Student: Which surface of the target, the Death-on-curing protein from Micrococcales, does this nanobody cover?

The target sequence is: MDRVELEDALEALRARGLQVRDVGLLDSALARPVASAFGLPAYGSLALAAAAQTESIVRNHPLFDGNKRTGLYLLAVFLRLNGLRLVAGNDELYEHIVAVARGDVNLDQSASFIADRVEPWR

The starting nanobody is: DVQLVESGGGVVQPGGSLRLSCVASGYTEDIEDIGWYRQAPGKEREKVAHILLRDFLIYADSAKGRFTISRDESKNTVYLQMNSLRPEDTAAYYCRAELEFTPLDYWGQGTLVTVSS

A model of the two together, with the target as the first chain:
Amino acid sequence: MDRVELEDALEALRARGLQVRDVGLLDSALARPVASAFGLPAYGSLALAAAAQTESIVRNHPLFDGNKRTGLYLLAVFLRLNGLRLVAGNDELYEHIVAVARGDVNLDQSASFIADRVEPWR
Amino acid sequence: DVQLVESGGGVVQPGGSLRLSCVASGYTEDIEDIGWYRQAPGKEREKVAHILLRDFLIYADSAKGRFTISRDESKNTVYLQMNSLRPEDTAAYYCRAELEFTPLDYWGQGTLVTVSS
């Protein structure tokens, strides 16, 4: 499982005109997919790992503004790095991200949403 | 429909440089990802470098540090600057574009790069 690297994310966000407020919170979010405990992966599926990264970005607010948009953007990048692409409409994805940010959708529900909307990226 | 036309391939010596161009035309406004693949004789096609979601650059390990992907939106053109070329870079190079919200993708015809002494 390949994580989004901090320097790559910082470069991309800078190019998009987005300002990172807390680099440590951003790095912590990007590290969630590859987190382990007692030598075992903390997240047992790619979808669960993707949901974890997204949750941390949209709830912990590593940016001054655009945290939801960034959560969606880096979700899509993470999936591509791991051989998948999102196939869903922008409104549907945005509503999901808002629900995650508000706490209306838990991690397992977010992982299920993602898993139902991915295809191989060839 | 989207059409992709590659150019800039040729024969160079090891250590040389080439710049490939991919000109996109047609309904290009929905292109989400665009990038380069290559296929050497007898090998499977492999990813080389891509611009994801208009802004995120990603490179295959074999390309990192030697190749640079870039885009000129005013010309609907994506470039692959290839430096420090090696014989193992010899391949047909293909441009591929993928559209937003659909599994549709488009390929160029390819441009041949030969690296030999």
């Amino acid at each position: 499982m390949d994580r989004v690297e901090l320097e790559d994310a910082l470069e991309a966000l800078r190019a998009r005109g987005l300002q990172v407020r807390d680099v440590g919170l951003l790095d912590s979010a990007l590290a969630r997919p590859v987190a382990s405990a007692f030598g075992l992966p903390a997240y047992g599926s790619l979808a669960l790992a993707a949901a974890a990264q997204t949750e941390s970005i949209v709830r912990n607010h590593p940016l001054f503004d655009g945290n939801k948009r960034t959560g969606l953007y880096l979700l899509a990048v993470f999936l591509r790095l791991n051989g998948l692409r999102l196939v869903a409409g922008n409104d549907e994805l945005y509503e999901h991200i808002v629900a995650v940010a508000r706490g209306d959708v838990n991690l397992d529900q977010s992982a299920s949403f993602i898993a139902d909307r991915v295809e191989p990226w060839r | 429909d989207v059409q992709l036309v590659e150019s800039g391939g040729g024969v160079v010596q090891p250590g040389g440089s080439l710049r490939l161009s991919c000109v996109a035309s047609g309904y290009t406004e929905d292109i989400e990802d665009i990038g380069w693949y290559r296929q050497a004789p007898g090998k499977e096609r492999e990813k080389v470098a891509h611009i994801l979601l208009r802004d995120f650059l990603i490179y295959a390990d074999s390309a990192k540090g030697r190749f640079t992907i870039s885009r000129d939106e005013s010309k609907n053109t994506v470039y692959l600057q290839m430096n420090s070329l090696r014989p193992e870079d010899t391949a047909a190079y293909y441009c591929r574009a993928e559209l937003e919200f659909t599994p549709l993708d488009y390929w160029g015809q390819g441009t041949l790069v030969t690296v030999s002494s």

Tutor: It covers a patch of helices, a neighbouring strand and the C-terminal tail, where hydrophobic side chains sit among arginines. Every structure and binding outcome here comes from computational prediction, not measurement. Numbering runs sequentially along each chain, with no antibody scheme, and mutations are always in the binder.

Student: Leu52 in CDR2 rests against target Arg80 and Trp121. Is Leu52Gln likely to hurt the interaction?

Tutor: Yes, it is predicted to hurt, so the starting nanobody remains the working design. The mutant has no reliable pose; perhaps a polar amide is costly to bury here.

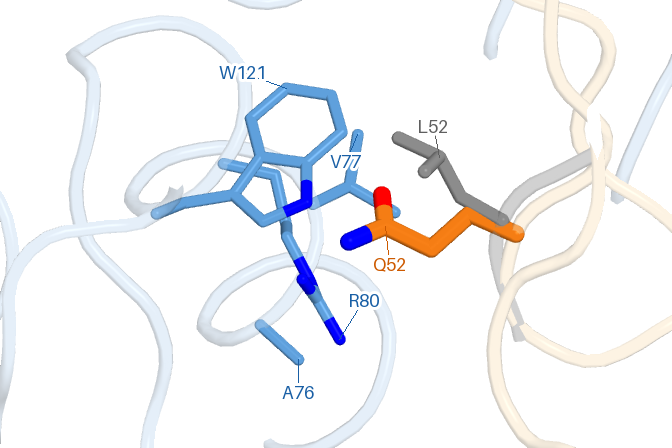
Leu52Gln overlaid on the earlier pose, with the old side chain gray, the new one orange and target residues, including Arg80 and Trp121, blue. The close-ups each come from a single predicted structure, whose polar contacts are dashed; the discussion ignores those that don't recur across predictions.

Student: Glu29 in CDR1 has no lasting contact with the target. Could Glu29Ser boost predicted binding?

Tutor: No, predicted binding stays level, and the mutation is not kept. Serine finds no steady partner either.

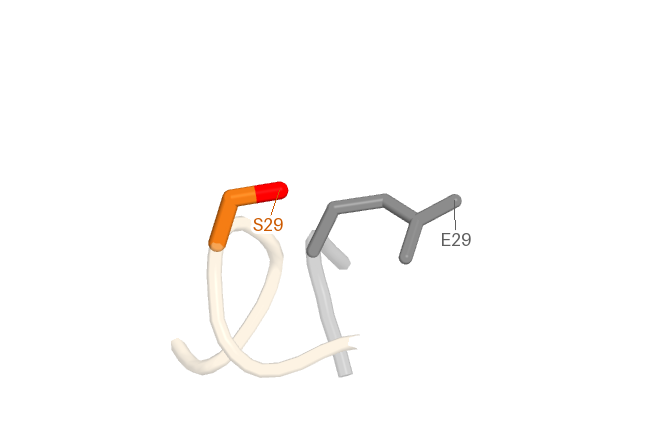
Glu29Ser, with no target residue near enough to draw.

Student: Say what Asp33Glu, Leu53Asn, Ile58Asn and Thr102Leu do together. Asp33 pairs with target Arg80, Leu53 and Ile58 touch a target helix, and Thr102's backbone hydrogen-bonds to target Arg85.

Tutor: They loosen the predicted interaction, leaving no dependable pose. Asparagines may suit the helix's hydrophobic face poorly, but no single mutation can be blamed.

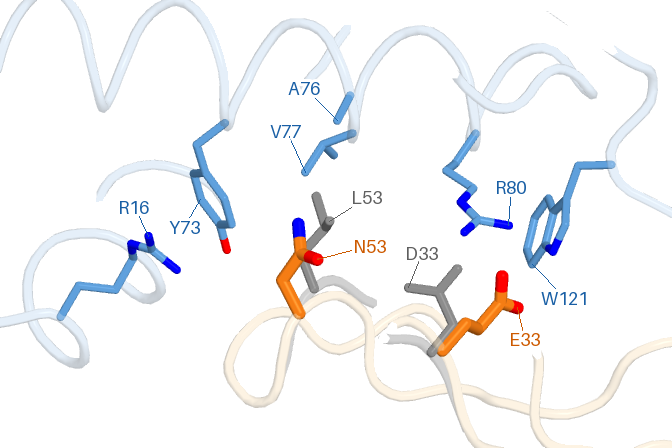
Leu53Asn and Asp33Glu on the earlier pose, near target Tyr73, Val77 and Arg80.

Student: Would Leu52Ala, Asp55Ser, Glu98Asp and Pro103Lys be a gain or a loss? Leu52 touches target Arg80 and Trp121, Asp55 and Glu98 pair with target Arg16 and Arg85 respectively, and Pro103 grazes target Arg85 and Glu119.

Tutor: A large predicted gain, and this becomes the working design. Ala52 only brushes Arg80, Ser55 hydrogen-bonds to target Tyr73, Asp98 retains a hydrogen bond to Trp121, and Lys103 forms a salt bridge with Glu119. Smaller side chains and the new charge pair may improve the fit, though their contributions cannot be separated.

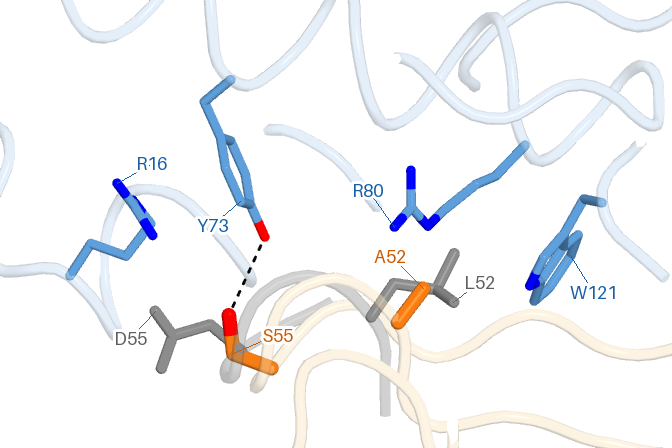
Asp55Ser and Leu52Ala near target Arg16, Tyr73, Arg80 and Trp121.

Student: Asp33 in CDR1 now pairs with target Arg80 and hydrogen-bonds to target Trp121. Is Asp33Thr likely to hurt?

Tutor: No, it is actually expected to help, and it is carried forward. Thr33 still lies against Arg80, which loses its salt bridges to binder positions 32 and 33 but gains one to binder Asp98. That may be the more favorable pairing.

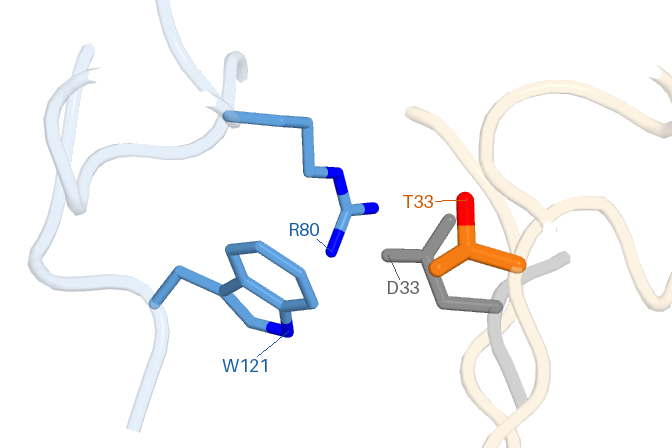
Asp33Thr beside target Arg80 and Trp121.

Student: Leu53 in CDR2 covers target Tyr73, Ala76 and Val77. Could Leu53Phe strengthen modelled binding?

Tutor: No, predicted binding stays level, so leucine remains. The ring covers the same residues, suggesting that either hydrophobic side chain serves.

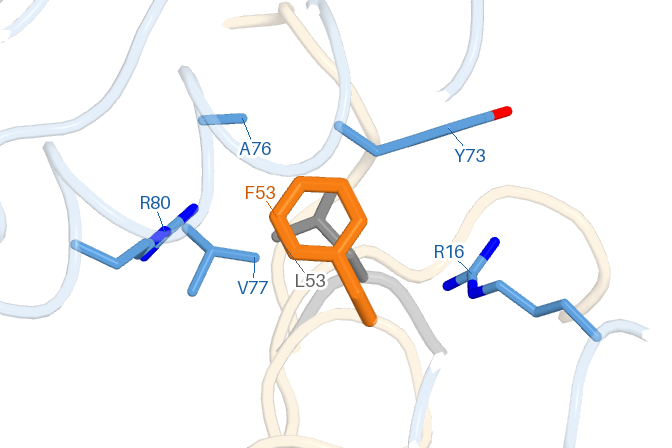
Leu53Phe near target Tyr73, Ala76 and Val77.

Student: Phe56 in CDR2 nestles among target Val4, Asp8, Ala12, Val77 and Leu81. Say what Phe56Ile does.

Tutor: Nothing notable; the modelled interaction holds, and Phe56 stays. Isoleucine loses Val4 and Leu81, but new contacts from binder Leu53 and Ser55 to Ala12 may compensate.

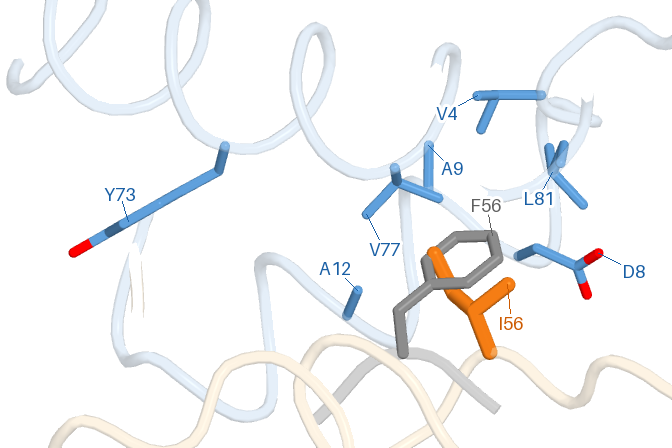
Phe56Ile near target Asp8, Ala12 and Val77.

Student: Would Phe56Asn, at that same patch, be a gain or a loss?

Tutor: A large predicted loss, with no convincing pose. A small polar amide probably cannot replace the ring's hydrophobic packing.

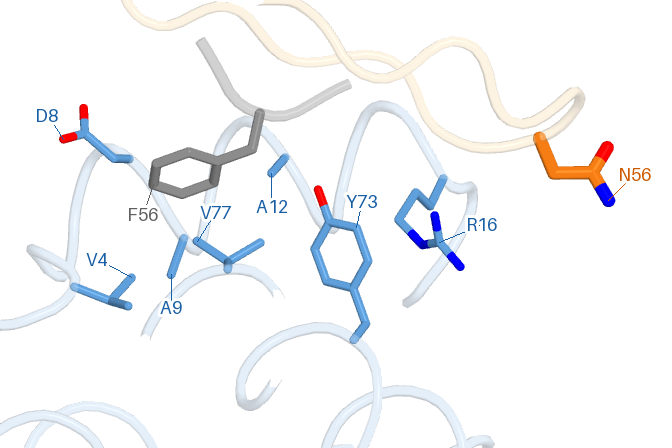
Phe56Asn on the earlier pose, near target Val4, Ala12 and Val77.

Student: Phe101 in CDR3 contacts target Leu72, Leu86 and Leu93, and shares a backbone hydrogen bond with target Ala88. Is Phe101Val likely to hurt?

Tutor: No, the computed interaction stays about the same, and Phe101 is retained. Valine only skims the target around Val87, but hydrogen bonds gained elsewhere, including binder Thr33 to target Arg80, may offset the lost packing.

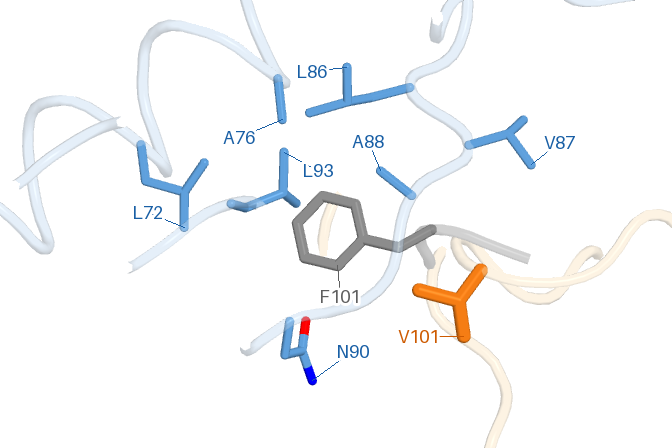
Phe101Val near target Leu72, Leu86, Ala88 and Leu93.

Student: Could Phe56Leu, replacing the ring against target Ala12 and Val77, boost predicted binding?

Tutor: No, predicted binding falls sharply, and no trustworthy pose emerges. Since isoleucine is tolerated, shape may matter as well as hydrophobicity, but the contacts do not explain the difference.

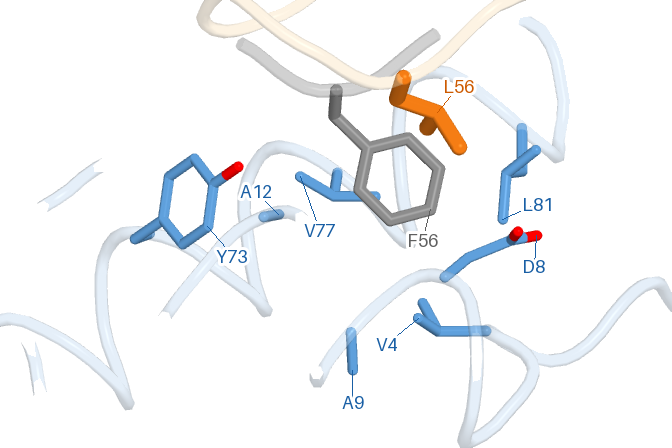
Phe56Leu near target Val4, Ala12, Val77 and Leu81.

Student: Thr33 leans on target Arg80. Say what Thr33Arg does.

Tutor: It greatly loosens the predicted interaction, leaving the placement uncertain. A long, positive side chain plausibly crowds and repels Arg80.

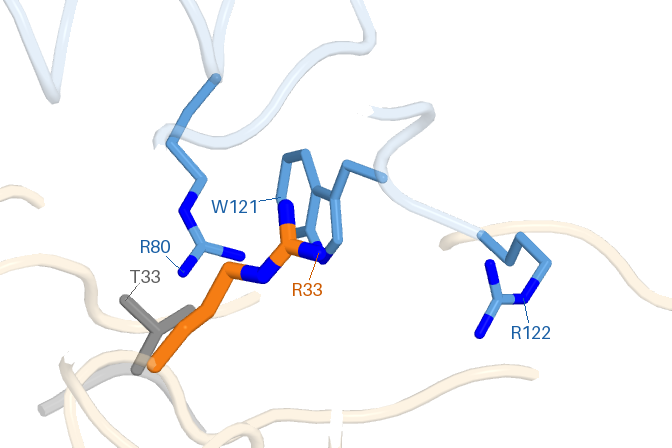
Thr33Arg on the earlier pose, near target Arg80, Trp121 and Arg122.

Student: Would Thr33Asp, Ala52Leu, Asp98Glu and Lys103Phe be a gain or a loss? Thr33 touches target Arg80, Ala52 grazes target Tyr73, Asp98 pairs with target Arg80 and Arg85, and Lys103 contacts target Arg85 and Val87.

Tutor: A large predicted loss, without a reliable pose. Three mutations restore starting residues and the fourth removes a positive charge near target Glu119; any of them could contribute.

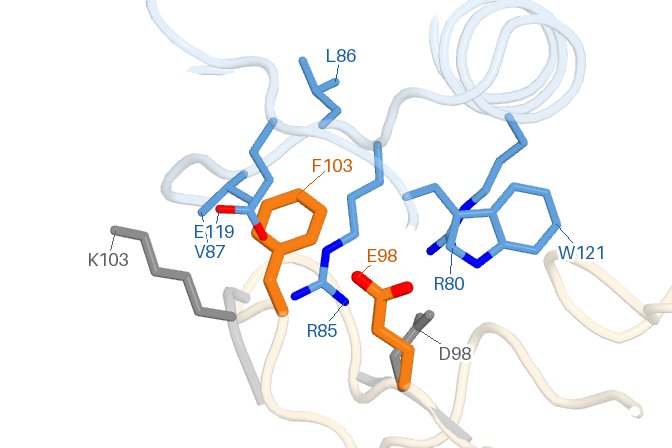
Lys103Phe and Asp98Glu on the earlier pose, near target Arg80, Arg85 and Glu119.

Student: Are Ser55Val, Phe56Lys, Phe101Ile and Asp105Glu likely to hurt together? Ser55 hydrogen-bonds to target Tyr73, both phenylalanines cover hydrophobic patches, and Asp105 brushes target Arg122.

Tutor: Yes, they are predicted to hurt badly, and the binder cannot be placed with confidence. Burying a charge at position 56 is a plausible cause, though this mutant does not isolate it.

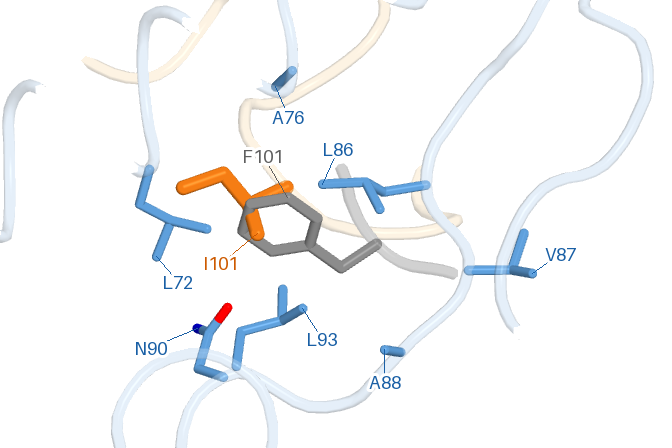
Phe101Ile near target Leu72, Leu86 and Leu93.

Student: Asp98 in CDR3 bridges target Arg80 and Arg85. Could Asp98Arg boost computed binding?

Tutor: No, it greatly reduces predicted binding, with no settled pose. Reversing the charge presumably turns attraction to those arginines into repulsion.

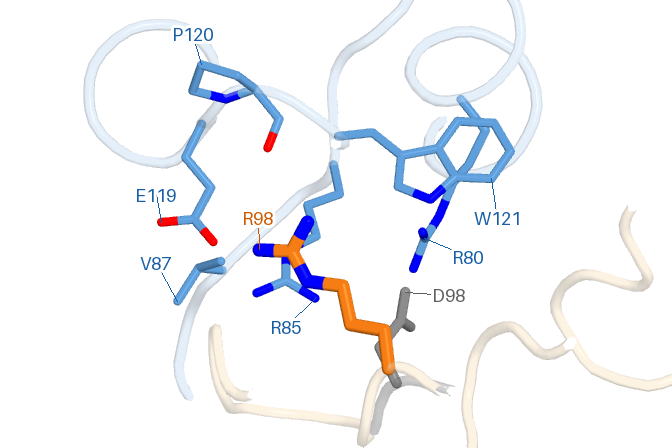
Asp98Arg on the earlier pose, near target Arg80, Arg85 and Trp121.

Student: Lys103 in CDR3 lies along target Val87, and its backbone hydrogen-bonds to target Arg85. Say what Lys103Trp does.

Tutor: It loosens the modelled interaction considerably. Tryptophan makes only glancing contact with target Val87 and Glu119. A flexible, positive side chain probably suits this spot better than a bulky ring.

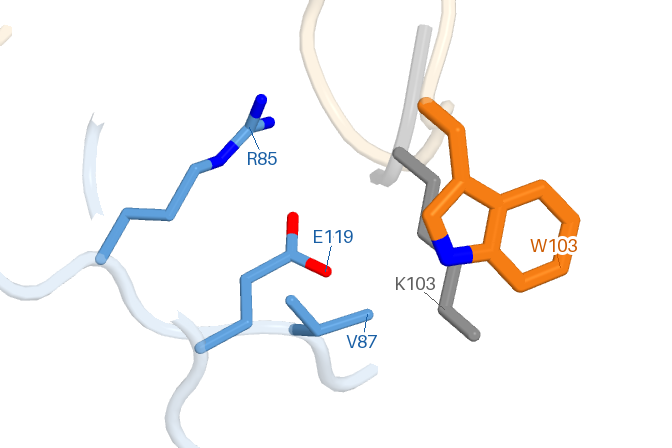
Lys103Trp beside target Arg85, Val87 and Glu119.

Student: Would Phe56Lys alone, where the ring meets target Val4, Asp8 and Val77, be a gain or a loss?

Tutor: A large predicted loss, with no credible pose. Despite Asp8, the patch seems too hydrophobic for a charged group.

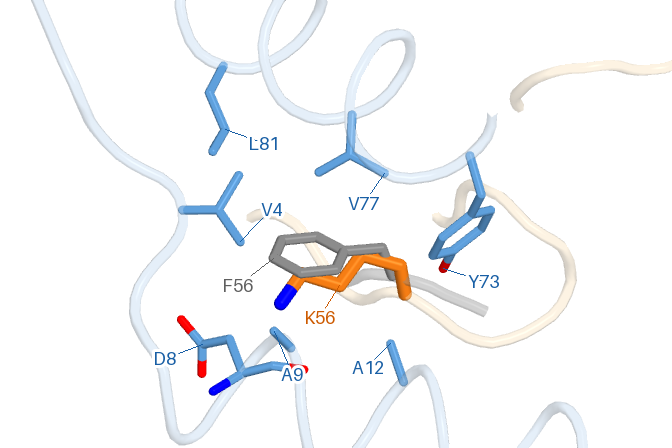
Phe56Lys on the earlier pose, near target Val4, Asp8 and Val77.

Student: Is Phe56Trp, a bigger ring on that patch, likely to hurt?

Tutor: Yes, it is expected to hurt. Tryptophan keeps most of the contacts and reaches target Ala9, but loses target Leu81, while binder Lys103 loses its backbone bond to target Arg85. The extra bulk may shift the fit.

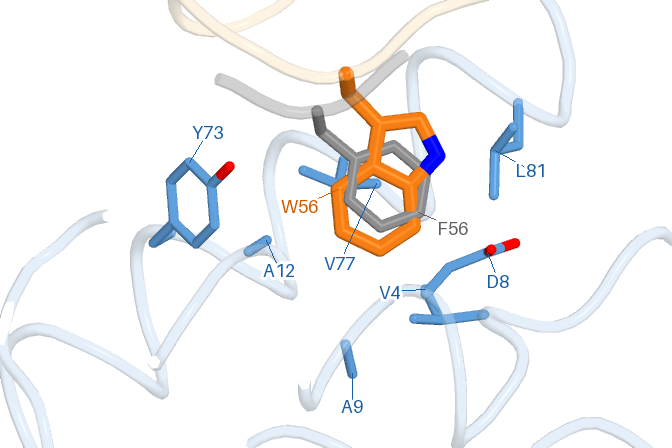
Phe56Trp near target Ala9, Ala12, Val77 and Leu81.

Student: Glu29 still has no steady target partner. Could Glu29Pro boost modelled binding?

Tutor: Yes, it boosts predicted binding, and it joins the working design. Proline has no steady partner either, so contacts do not explain the gain. Since serine makes no difference here, proline may act by stiffening CDR1.

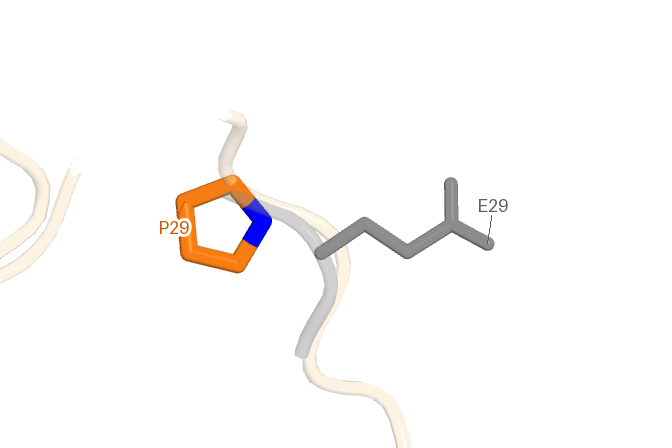
Glu29Pro, with no target residue near enough to draw.

Student: Say what Thr33Ser, Ser55Gly, Ile58Glu and Phe101Tyr do. Thr33 touches target Arg80, Ser55 bonds to target Tyr73, Ile58 meets target Arg80, Leu81 and Trp121, and Phe101 sits among the target's leucines.

Tutor: They greatly loosen the predicted interaction, and no clear pose remains. Polar groups on hydrophobic surfaces and a floppier CDR2 could both contribute, but the effects are entangled.

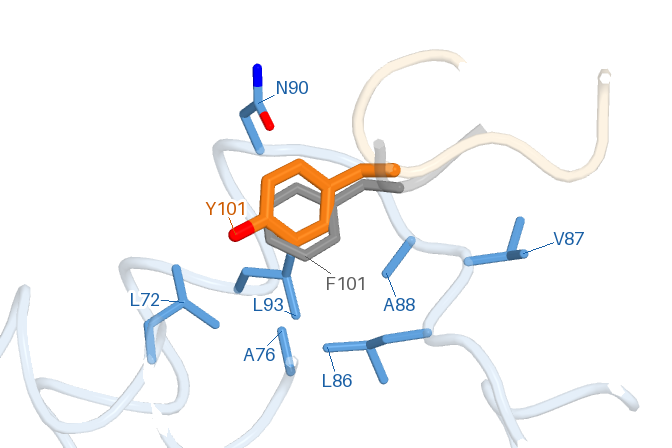
Phe101Tyr on the earlier pose, near target Leu72, Ala76, Leu86 and Leu93.

Student: Which design is best overall?

Tutor: The one carrying Glu29Pro, Asp33Thr, Leu52Ala, Asp55Ser, Glu98Asp and Pro103Lys. It is predicted to bind far better than the start, with a confidently modelled interface.

Its sequence is: DVQLVESGGGVVQPGGSLRLSCVASGYTPDIETIGWYRQAPGKEREKVAHIALRSFLIYADSAKGRFTISRDESKNTVYLQMNSLRPEDTAAYYCRADLEFTKLDYWGQGTLVTVSS

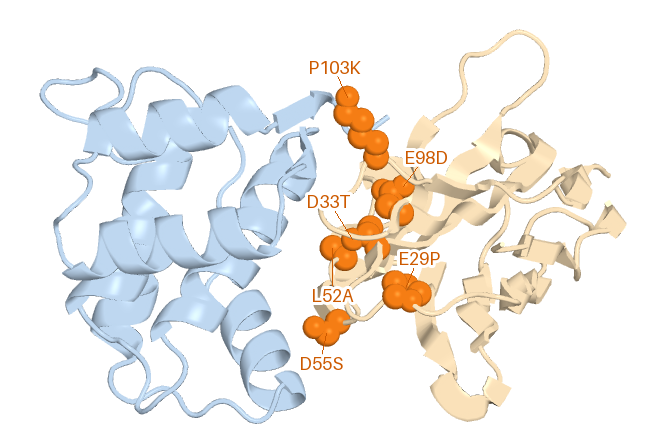
The whole final complex, with the target pale blue, the binder pale orange and side chains that differ from the start as orange spheres.

Student: What does this target want from a binder?

Tutor: The predictions favor hydrophobic CDR2 residues against the target's helices: Leu53, Ile58 and especially Phe56, where only isoleucine holds level among the replacements tried. Binder Phe101 covers the target's leucine cluster, although valine is tolerated there.

They also favor an acidic binder Asp98 between target Arg80 and Arg85, with a small, neutral Thr33 nearby and Lys103 reaching target Val87 and Glu119. The binder's small Ala52 and Ser55 are supported only as part of a group, while Pro29 seems to help without steady contact. Binder framework residues Tyr37 and Lys47 hold the target's tail.

The changes predicted to be worth avoiding are arginine at binder positions 33 or 98, glutamine at 52, tryptophan at 103, and polar, charged or ill-fitting side chains at 56, including leucine and tryptophan.